The target is a DUF1436 domain-containing protein from Escherichia coli.

Target sequence: MNSVKHFPVGCITEVYEYKDYFWVIEKSFQVWPDEGGPTERVALAGSLPVHCTSKDIGDVCLKALLNFNSQKPPYKPWELTELRKLFCSWVGVKNWNSFYKNARYVWVMGDNLGKVEIIPVDNCNLFPYETGINDSAIYVDNGFDSEGLGSGIFKAFKYATNHPDRKK

Starting nanobody, numbered sequentially along the chain: EVQLVESGGGLVQAGGSLRLSCAASGFTFSSNRMTWYRQAPGKEREWVAAISSSGTTKYADSVKGRFTISRDNSKNTVYLQMNSLKPEDTAVYYCNVFRLGSNGFFRSYWGQGTQVTVSS

Computed backbone of the complex, before any changes:
Amino acid sequence: MNSVKHFPVGCITEVYEYKDYFWVIEKSFQVWPDEGGPTERVALAGSLPVHCTSKDIGDVCLKALLNFNSQKPPYKPWELTELRKLFCSWVGVKNWNSFYKNARYVWVMGDNLGKVEIIPVDNCNLFPYETGINDSAIYVDNGFDSEGLGSGIFKAFKYATNHPDRKK
Amino acid sequence: EVQLVESGGGLVQAGGSLRLSCAASGFTFSSNRMTWYRQAPGKEREWVAAISSSGTTKYADSVKGRFTISRDNSKNTVYLQMNSLKPEDTAVYYCNVFRLGSNGFFRSYWGQGTQVTVSS
Repeated sequence: MNSVKHFPVGCITEVYEYKDYFWVIEKSFQVWPDEGGPTERVALAGSLPVHCTSKDIGDVCLKALLNFNSQKPPYKPWELTELRKLFCSWVGVKNWNSFYKNARYVWVMGDNLGKVEIIPVDNCNLFPYETGINDSAIYVDNGFDSEGLGSGIFKAFKYATNHPDRKK
Repeated sequence: EVQLVESGGGLVQAGGSLRLSCAASGFTFSSNRMTWYRQAPGKEREWVAAISSSGTTKYADSVKGRFTISRDNSKNTVYLQMNSLKPEDTAVYYCNVFRLGSNGFFRSYWGQGTQVTVSS
């Protein structure tokens, strides 16, 4: 018998799809960890080929959610050059703009009941900035079920977009 | 529902000043951190300044000493006083709150933005 499981308060991970891989990113609160607020990318939780199983991607994302806020951000939120270089080093790319403009991603958020909300992102590098496609959100009742979590992530990717030239 | 409405943008000559406002509704304003971001055409959104629920402030290095963030909890409004403006400050300015939504998940909420144009 298992007790009711829960995720860290405010936890989120990001799953990027670029070329043939998924990249799962651990996050922490940016500035005031005790008040919640915006989050910052702090580590690569893992990478997987896009043909991985639902359980494979679910396992990595579950680890990333449970590790939320376990590391202090290495740079301030306004140090974009350093943050971009760091991210590029995790995913093995030289050029941030080429990666970001061609990547799709989703936000994966856990709650205090062990449920997960997955928001597909419109990764538009034009105004407006990246935007959650909230009407296409996927809900996973048990985020500790890696197969179910991974299946939800794959469903959310059906709606995620990258529109570097969408507005003009 | 959470709503954020920015105002006070406009066209100003370099060295000039503007004061932006962000009127907030739909949440307990006094309990939440508020952040200003900006985005120039073709660039990624840039963090500018933040103010905690207790009034503690932080600034990006590029605006420190020129910009002042403040809040008036009685008016549910956050302000950005921008002095000594430079052409590099040209952008759409957005206010932001990141908070627990009614469905139990954290969400980032944005206003529609207000345009600031600094001519040389």

Every structure and binding outcome here is a computed prediction rather than a measurement.

Q: What happens when binder Ser53 changes to Asn and Arg107 to Glu?

A: The mutant is predicted to bind far more weakly, so the starting nanobody remains the working design. Ser53 in CDR2 only grazes target Glu35, while Arg107 in CDR3 forms a salt bridge with target Glu117. The mutant cannot be placed reliably, but repulsion between its new glutamate and target Glu117 is a plausible cause.

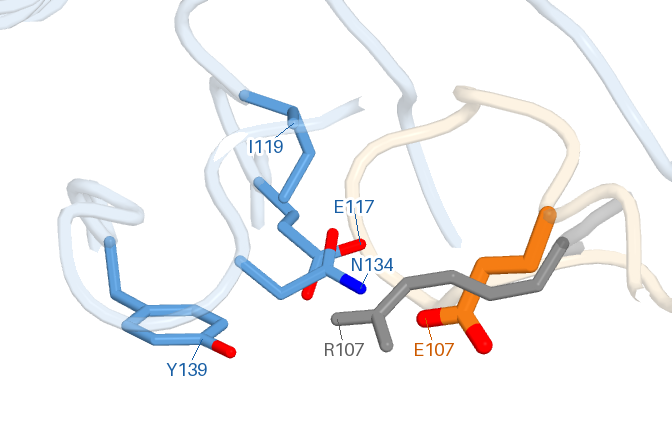
Arg107 to Glu is overlaid on the earlier pose, with the old side chain gray, the new one orange, and target residues including Glu117 and Ile119 blue. Dashes in these pictures mark polar contacts in a single prediction; the text goes by what most predictions agree on, which may be fewer bonds.

Q: How does the binder fare with Arg33 to Gly and Thr56 to Ser?

A: It comes out far ahead in the prediction and becomes the working design. Arg33 in CDR1 hydrogen-bonds to the backbone of target Trp32 and Gly36, whereas Gly33 bonds through its own backbone to target Glu35. Binder Ser52 and Ser53 also engage that glutamate, suggesting that removing the long arginine lets CDR2 settle closer. Ser56 keeps the threonine's contact with target Trp32, while framework contacts with target Leu80 and Tyr129 disappear.

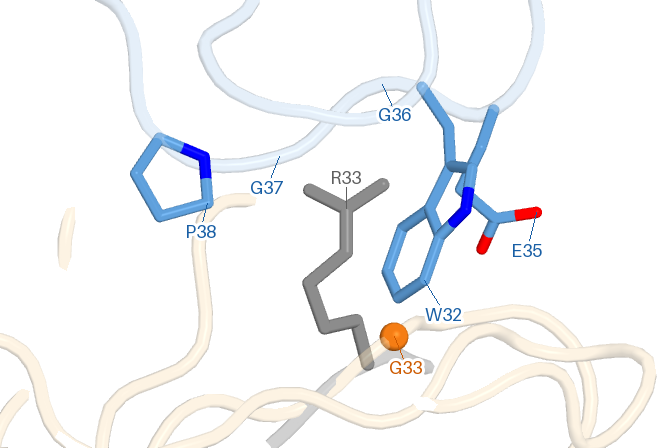
Arg33 to Gly is shown beside target Trp32, Glu35 and Gly36.

Q: What follows from changing binder Thr35 to Ile and Ile51 to Leu?

A: The pair is computed to be strongly unfavorable and is dropped. In CDR1, Ile35 rests against target Pro38, which the threonine only brushes, and position 51 stays at the edge of target Trp32. However, binder Gly33, Ser52 and Ser53 lose contacts with target Glu35, and a new hydrogen bond to it from binder Ser54 apparently cannot compensate.

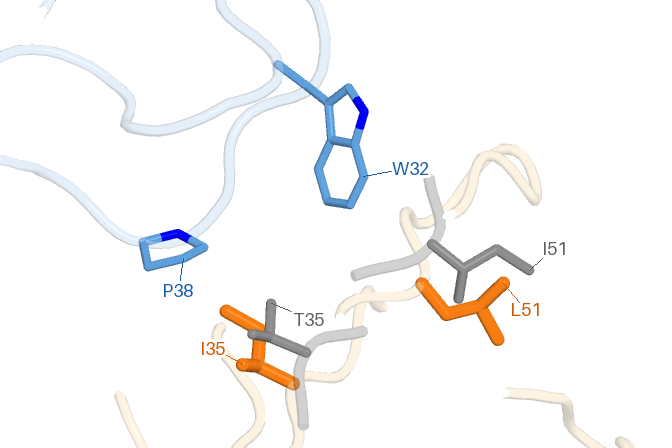
Thr35 to Ile and Ile51 to Leu appear with target Trp32 and Pro38.

Q: What if binder Gly33 returns to Arg while Phe105 changes to Arg?

A: This mutant is far inferior by the score, and the working design stands. Gly33 bonds to target Glu35, and Phe105 in CDR3 lies across a broad target patch including Met109, Val116 and Tyr139. The mutant's placement is uncertain. Renewed bulk at 33 and a charge in place of the aromatic ring could both contribute.

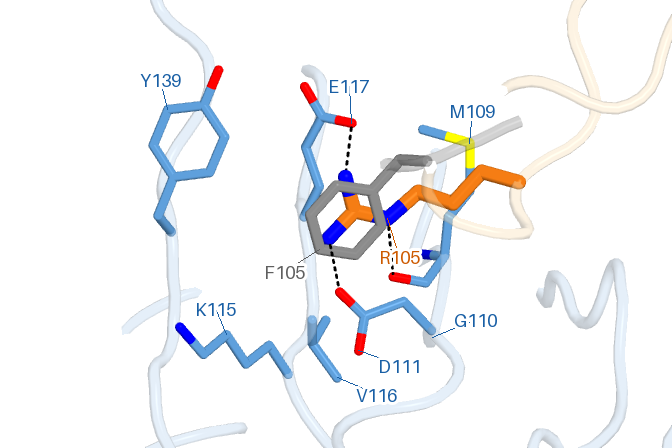
Phe105 to Arg is drawn among target Met109, Val116, Glu117 and Tyr139.

Q: How do Gly33 to Ile and Ala50 to Arg affect the binder?

A: They are predicted to diminish binding sharply, and neither is kept. In the working design, Gly33 meets target Glu35 and Ala50 of CDR2 sits against target Trp32. No dependable arrangement emerges for the mutant, so crowding by the larger side chains is only an inference.

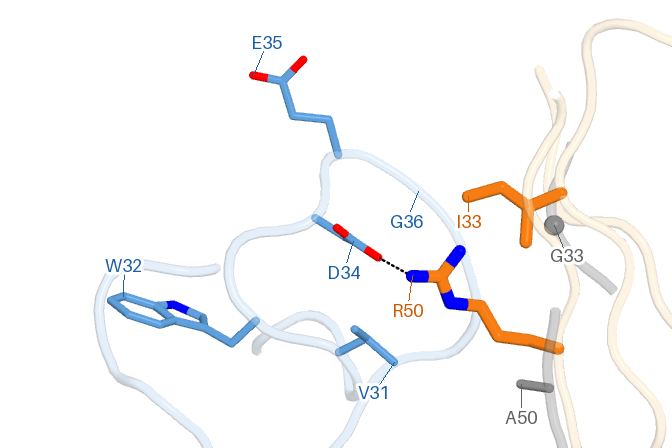
Gly33 to Ile and Ala50 to Arg are shown near target Val31, Trp32 and Glu35.

Q: What comes of changing binder Gly33 to Pro and Ser108 to Asn?

A: The changes are predicted to boost binding, and both enter the working design. Pro33 gives up the glycine's backbone hydrogen bond but nestles against target Trp32 and Glu35, although binder Ser52 loses its packing against the latter. Asn108 in CDR3 just reaches target Pro38, where serine has no lasting contact. The compact, rigid proline seems the likelier contributor, but neither change is tested alone.

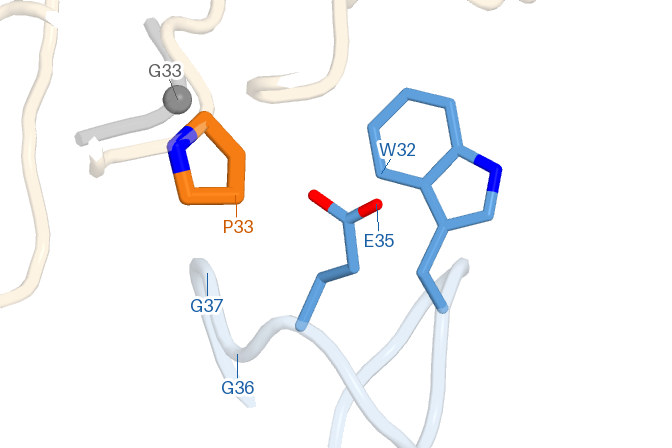
Gly33 to Pro appears beside target Trp32, Glu35, Gly36 and Gly37.

Q: Where do Phe29 to Ile and Phe98 to Tyr leave the binder?

A: The mutant is superior by the score and takes over as the working design. In CDR3, Tyr98 retains the ring contacts with target Gly10, Phe29, Gly37 and Thr39, though not Pro38, and adds a hydrogen bond to the Gly10 backbone. Its hydroxyl plausibly supplies a polar partner that phenylalanine cannot. Binder position 29 in CDR1 makes no consistent contact before or after, although an indirect effect is possible. Elsewhere, binder Ser54 gains a backbone bond to target Glu35, and binder Lys58 nears the like charge of target Lys76.

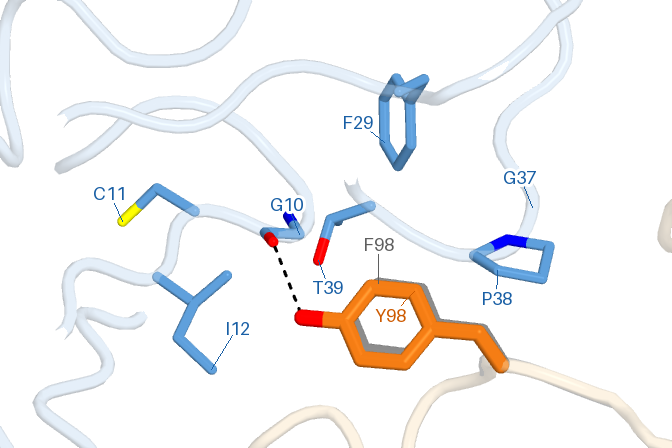
Phe98 to Tyr is drawn with target Gly10, Phe29, Gly37 and Thr39.

Q: What is the effect of changing binder Ser52 to Leu and Ser53 to Phe?

A: Much weaker binding is predicted, so the serines stay. Both hydrogen-bond to target Glu35, which their nonpolar replacements cannot do through their side chains. Leu52 meets target Val31 instead of Trp32, and Phe53 finds no stable partner. Binder Pro33 and Ala50 also lose hold of target Trp32, suggesting that the added bulk displaces this whole region.

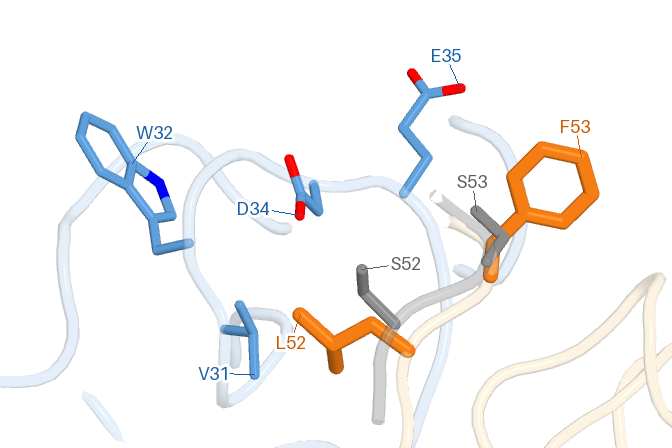
Ser52 to Leu and Ser53 to Phe appear near target Val31, Trp32 and Glu35.

Q: How does the binder respond to Ser53 to Trp with Phe105 to Leu?

A: It falls far behind in the prediction, and the mutant is set aside. Trp53 still hydrogen-bonds to target Glu35 and also leans against it. Leu105 keeps target Met109, Asp111 and Glu117 but no longer reaches Gly110, Lys115, Val116 or Tyr139. That shrunken footprint is the likelier cause, as leucine lacks the ring's broad, flat face.

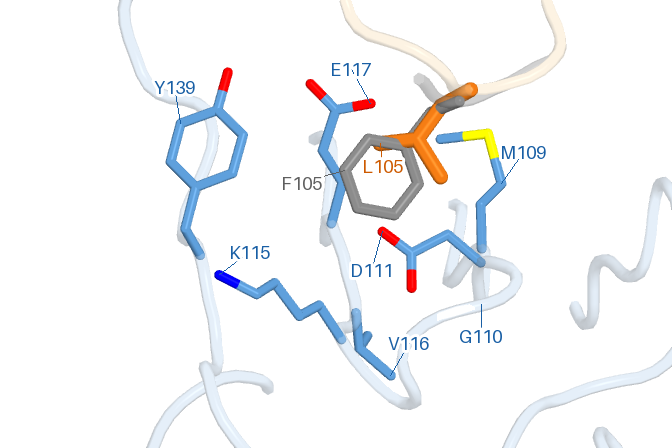
Phe105 to Leu is shown with target Met109, Lys115, Val116 and Tyr139.

Q: What about changing binder Tyr98 to Ile and Arg107 to Thr?

A: This combination is computed to be unfavorable and is not adopted. Ile98 touches only target Gly37 and Pro38, giving up the bond to Gly10 and the contacts with Phe29 and Thr39. Thr107 loses the arginine's salt bridge to target Glu117 and its contact with Ile119. Either change could matter, and this mutant cannot separate them.

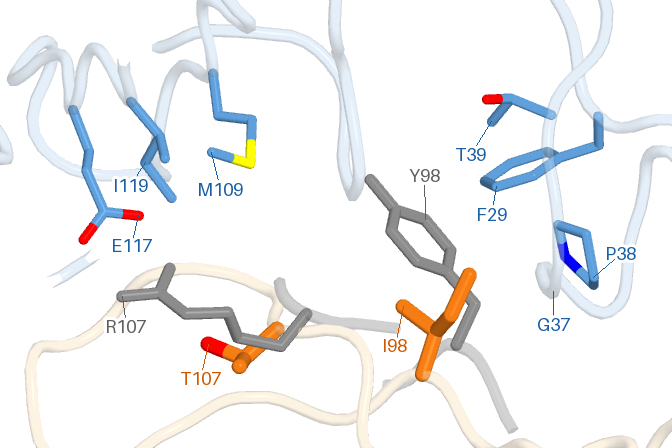
Tyr98 to Ile and Arg107 to Thr are drawn with target Phe29, Gly37, Pro38 and Glu117.

Q: What results when binder Ala50 and Phe105 both change to Leu?

A: By the score, the mutant is greatly inferior, and the working design holds. Ala50 normally adjoins target Trp32 and Phe105 covers the target's Met109 patch, but no trustworthy complex is obtained after the changes. Since the earlier Leu105 mutant can still be placed, crowding at position 50 may add to the cost of losing the ring.

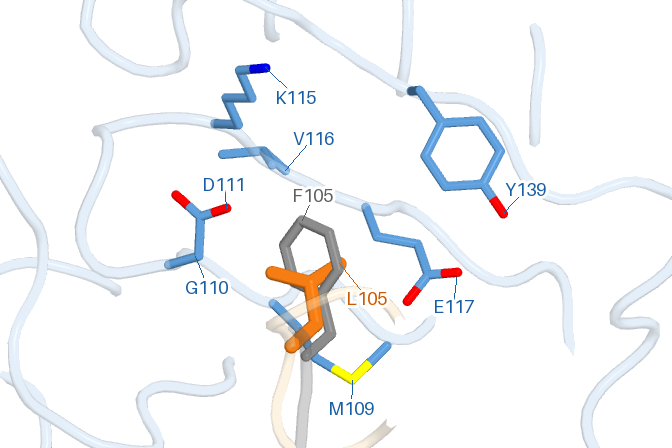
Phe105 to Leu appears among target Met109, Asp111, Glu117 and Tyr139.

Q: How do binder changes Ser53 to Lys and Arg107 to Lys play out?

A: They come out about level in the prediction and are not carried forward. Lys53 keeps the backbone bond to target Glu35 and lies against it, while the other hydrogen bonds from binder positions 52 to 54 are lost. Lys107 holds neither target Glu117 nor Ile119, and binder Glu44 gains packing against target Trp96. The contacts do not readily explain the tie, which suggests that the Arg107 salt bridge is dispensable here.

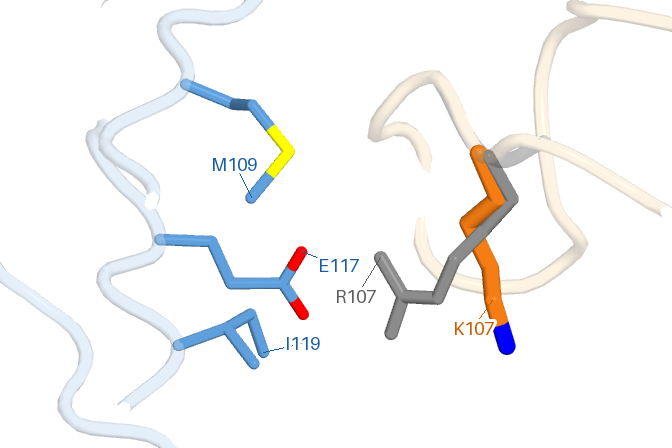
Arg107 to Lys is shown near target Met109, Glu117 and Ile119.

Q: What does the binder make of Ser53 to Asn and Tyr59 to Phe?

A: Predicted binding is essentially unchanged, and the working design is retained. Like serine, Asn53 hydrogen-bonds to target Glu35, and either ring at 59 in CDR2 merely skims target Trp78. Binder Ser54 loses its backbone bond to target Glu35, while binder Arg45 gains a bond to the backbone of target Pro128. Tolerance of Asn53 here points toward Glu107 as the first mutant's problem, though the backgrounds differ.

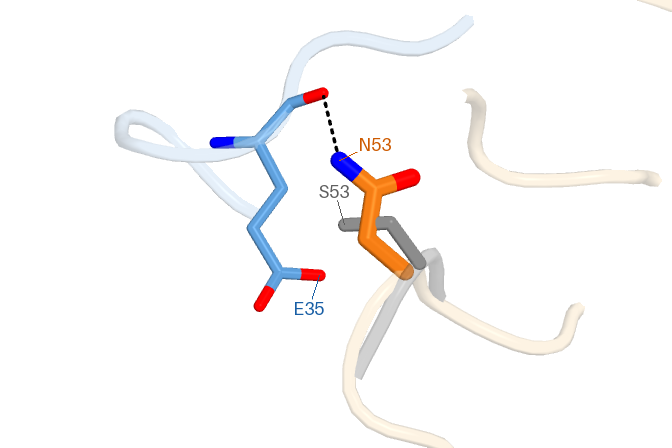
Ser53 to Asn is drawn beside target Glu35.

Q: What happens with binder Phe105 to Arg and Arg107 to Trp?

A: The mutant is predicted to bind more weakly and is discarded. Arg105 takes over the salt bridge to target Glu117 but loses target Lys115, Val116 and Tyr139, and Trp107 makes no persistent contact. New backbone bonds from binder Ser102 and Asn103 to target Asn112 seem not to make up for the reduced coverage.

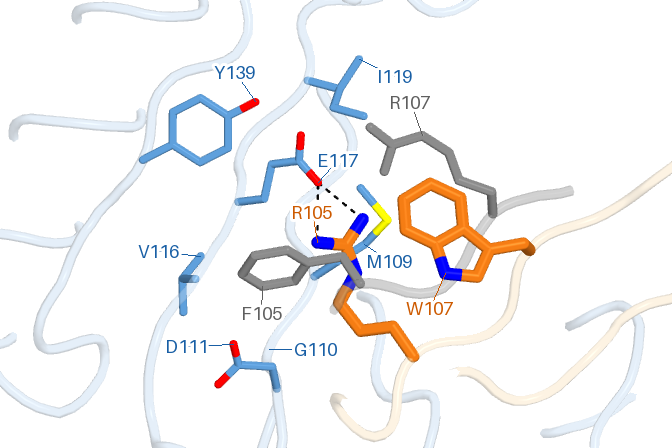
Phe105 to Arg and Arg107 to Trp appear with target Met109, Glu117, Ile119 and Tyr139.

Q: How does changing binder Ala50 to Asn and Ser52 to Gly turn out?

A: A large drop in binding is predicted, so neither change is kept. Both positions lose target Trp32: Asn50 only brushes target Val31 and Pro38, and Gly52 also forfeits the hydrogen bond to target Glu35. Binder Pro33 separates from target Trp32 and Glu35 too, suggesting that these small binder residues form a shared surface that is easily disturbed.

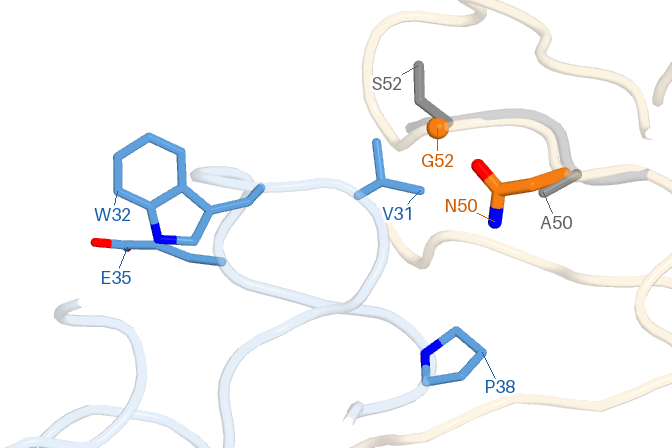
Ala50 to Asn and Ser52 to Gly are shown with target Val31, Trp32, Glu35 and Pro38.

The best design overall carries Phe29 to Ile, Arg33 to Pro, Thr56 to Ser, Phe98 to Tyr and Ser108 to Asn. It is predicted to bind far more tightly than the start, with a confidently modelled interface.

Final sequence: EVQLVESGGGLVQAGGSLRLSCAASGFTISSNPMTWYRQAPGKEREWVAAISSSGSTKYADSVKGRFTISRDNSKNTVYLQMNSLKPEDTAVYYCNVYRLGSNGFFRNYWGQGTQVTVSS

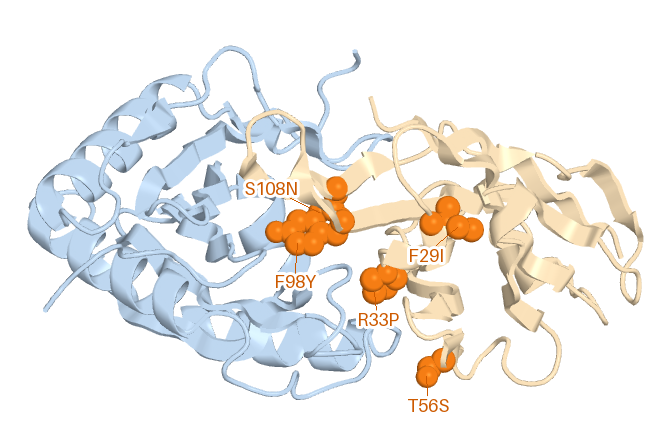
The whole final complex shows the target in pale blue and the binder in pale orange, with side chains that differ from the start as orange spheres.

Against this target, the predictions favor aromatic side chains in CDR3: Phe105 across the target's Met109, Val116 and Tyr139, and Tyr98 bonded to the backbone of target Gly10. Binder Arg107 pairs with target Glu117, although a mutant with lysine there scores about the same. Framework residues, never varied, also take part: binder Glu44 pairs with target Arg84, and binder Trp47, Ala60 and Asp61 meet target Trp78.

Around target Trp32 and Glu35, the predictions favor compact binder residues: Pro33 and Ala50 for a close fit, and serines at 52 to 54 for hydrogen bonds, with Asn or Lys tolerated at 53. Because the changes come in pairs, individual preferences remain inferences. The choices to avoid appear to be long or branched side chains at 33 and 50, Leu or Gly at 52, loss of the ring at 98 or 105, and a negative charge at 107.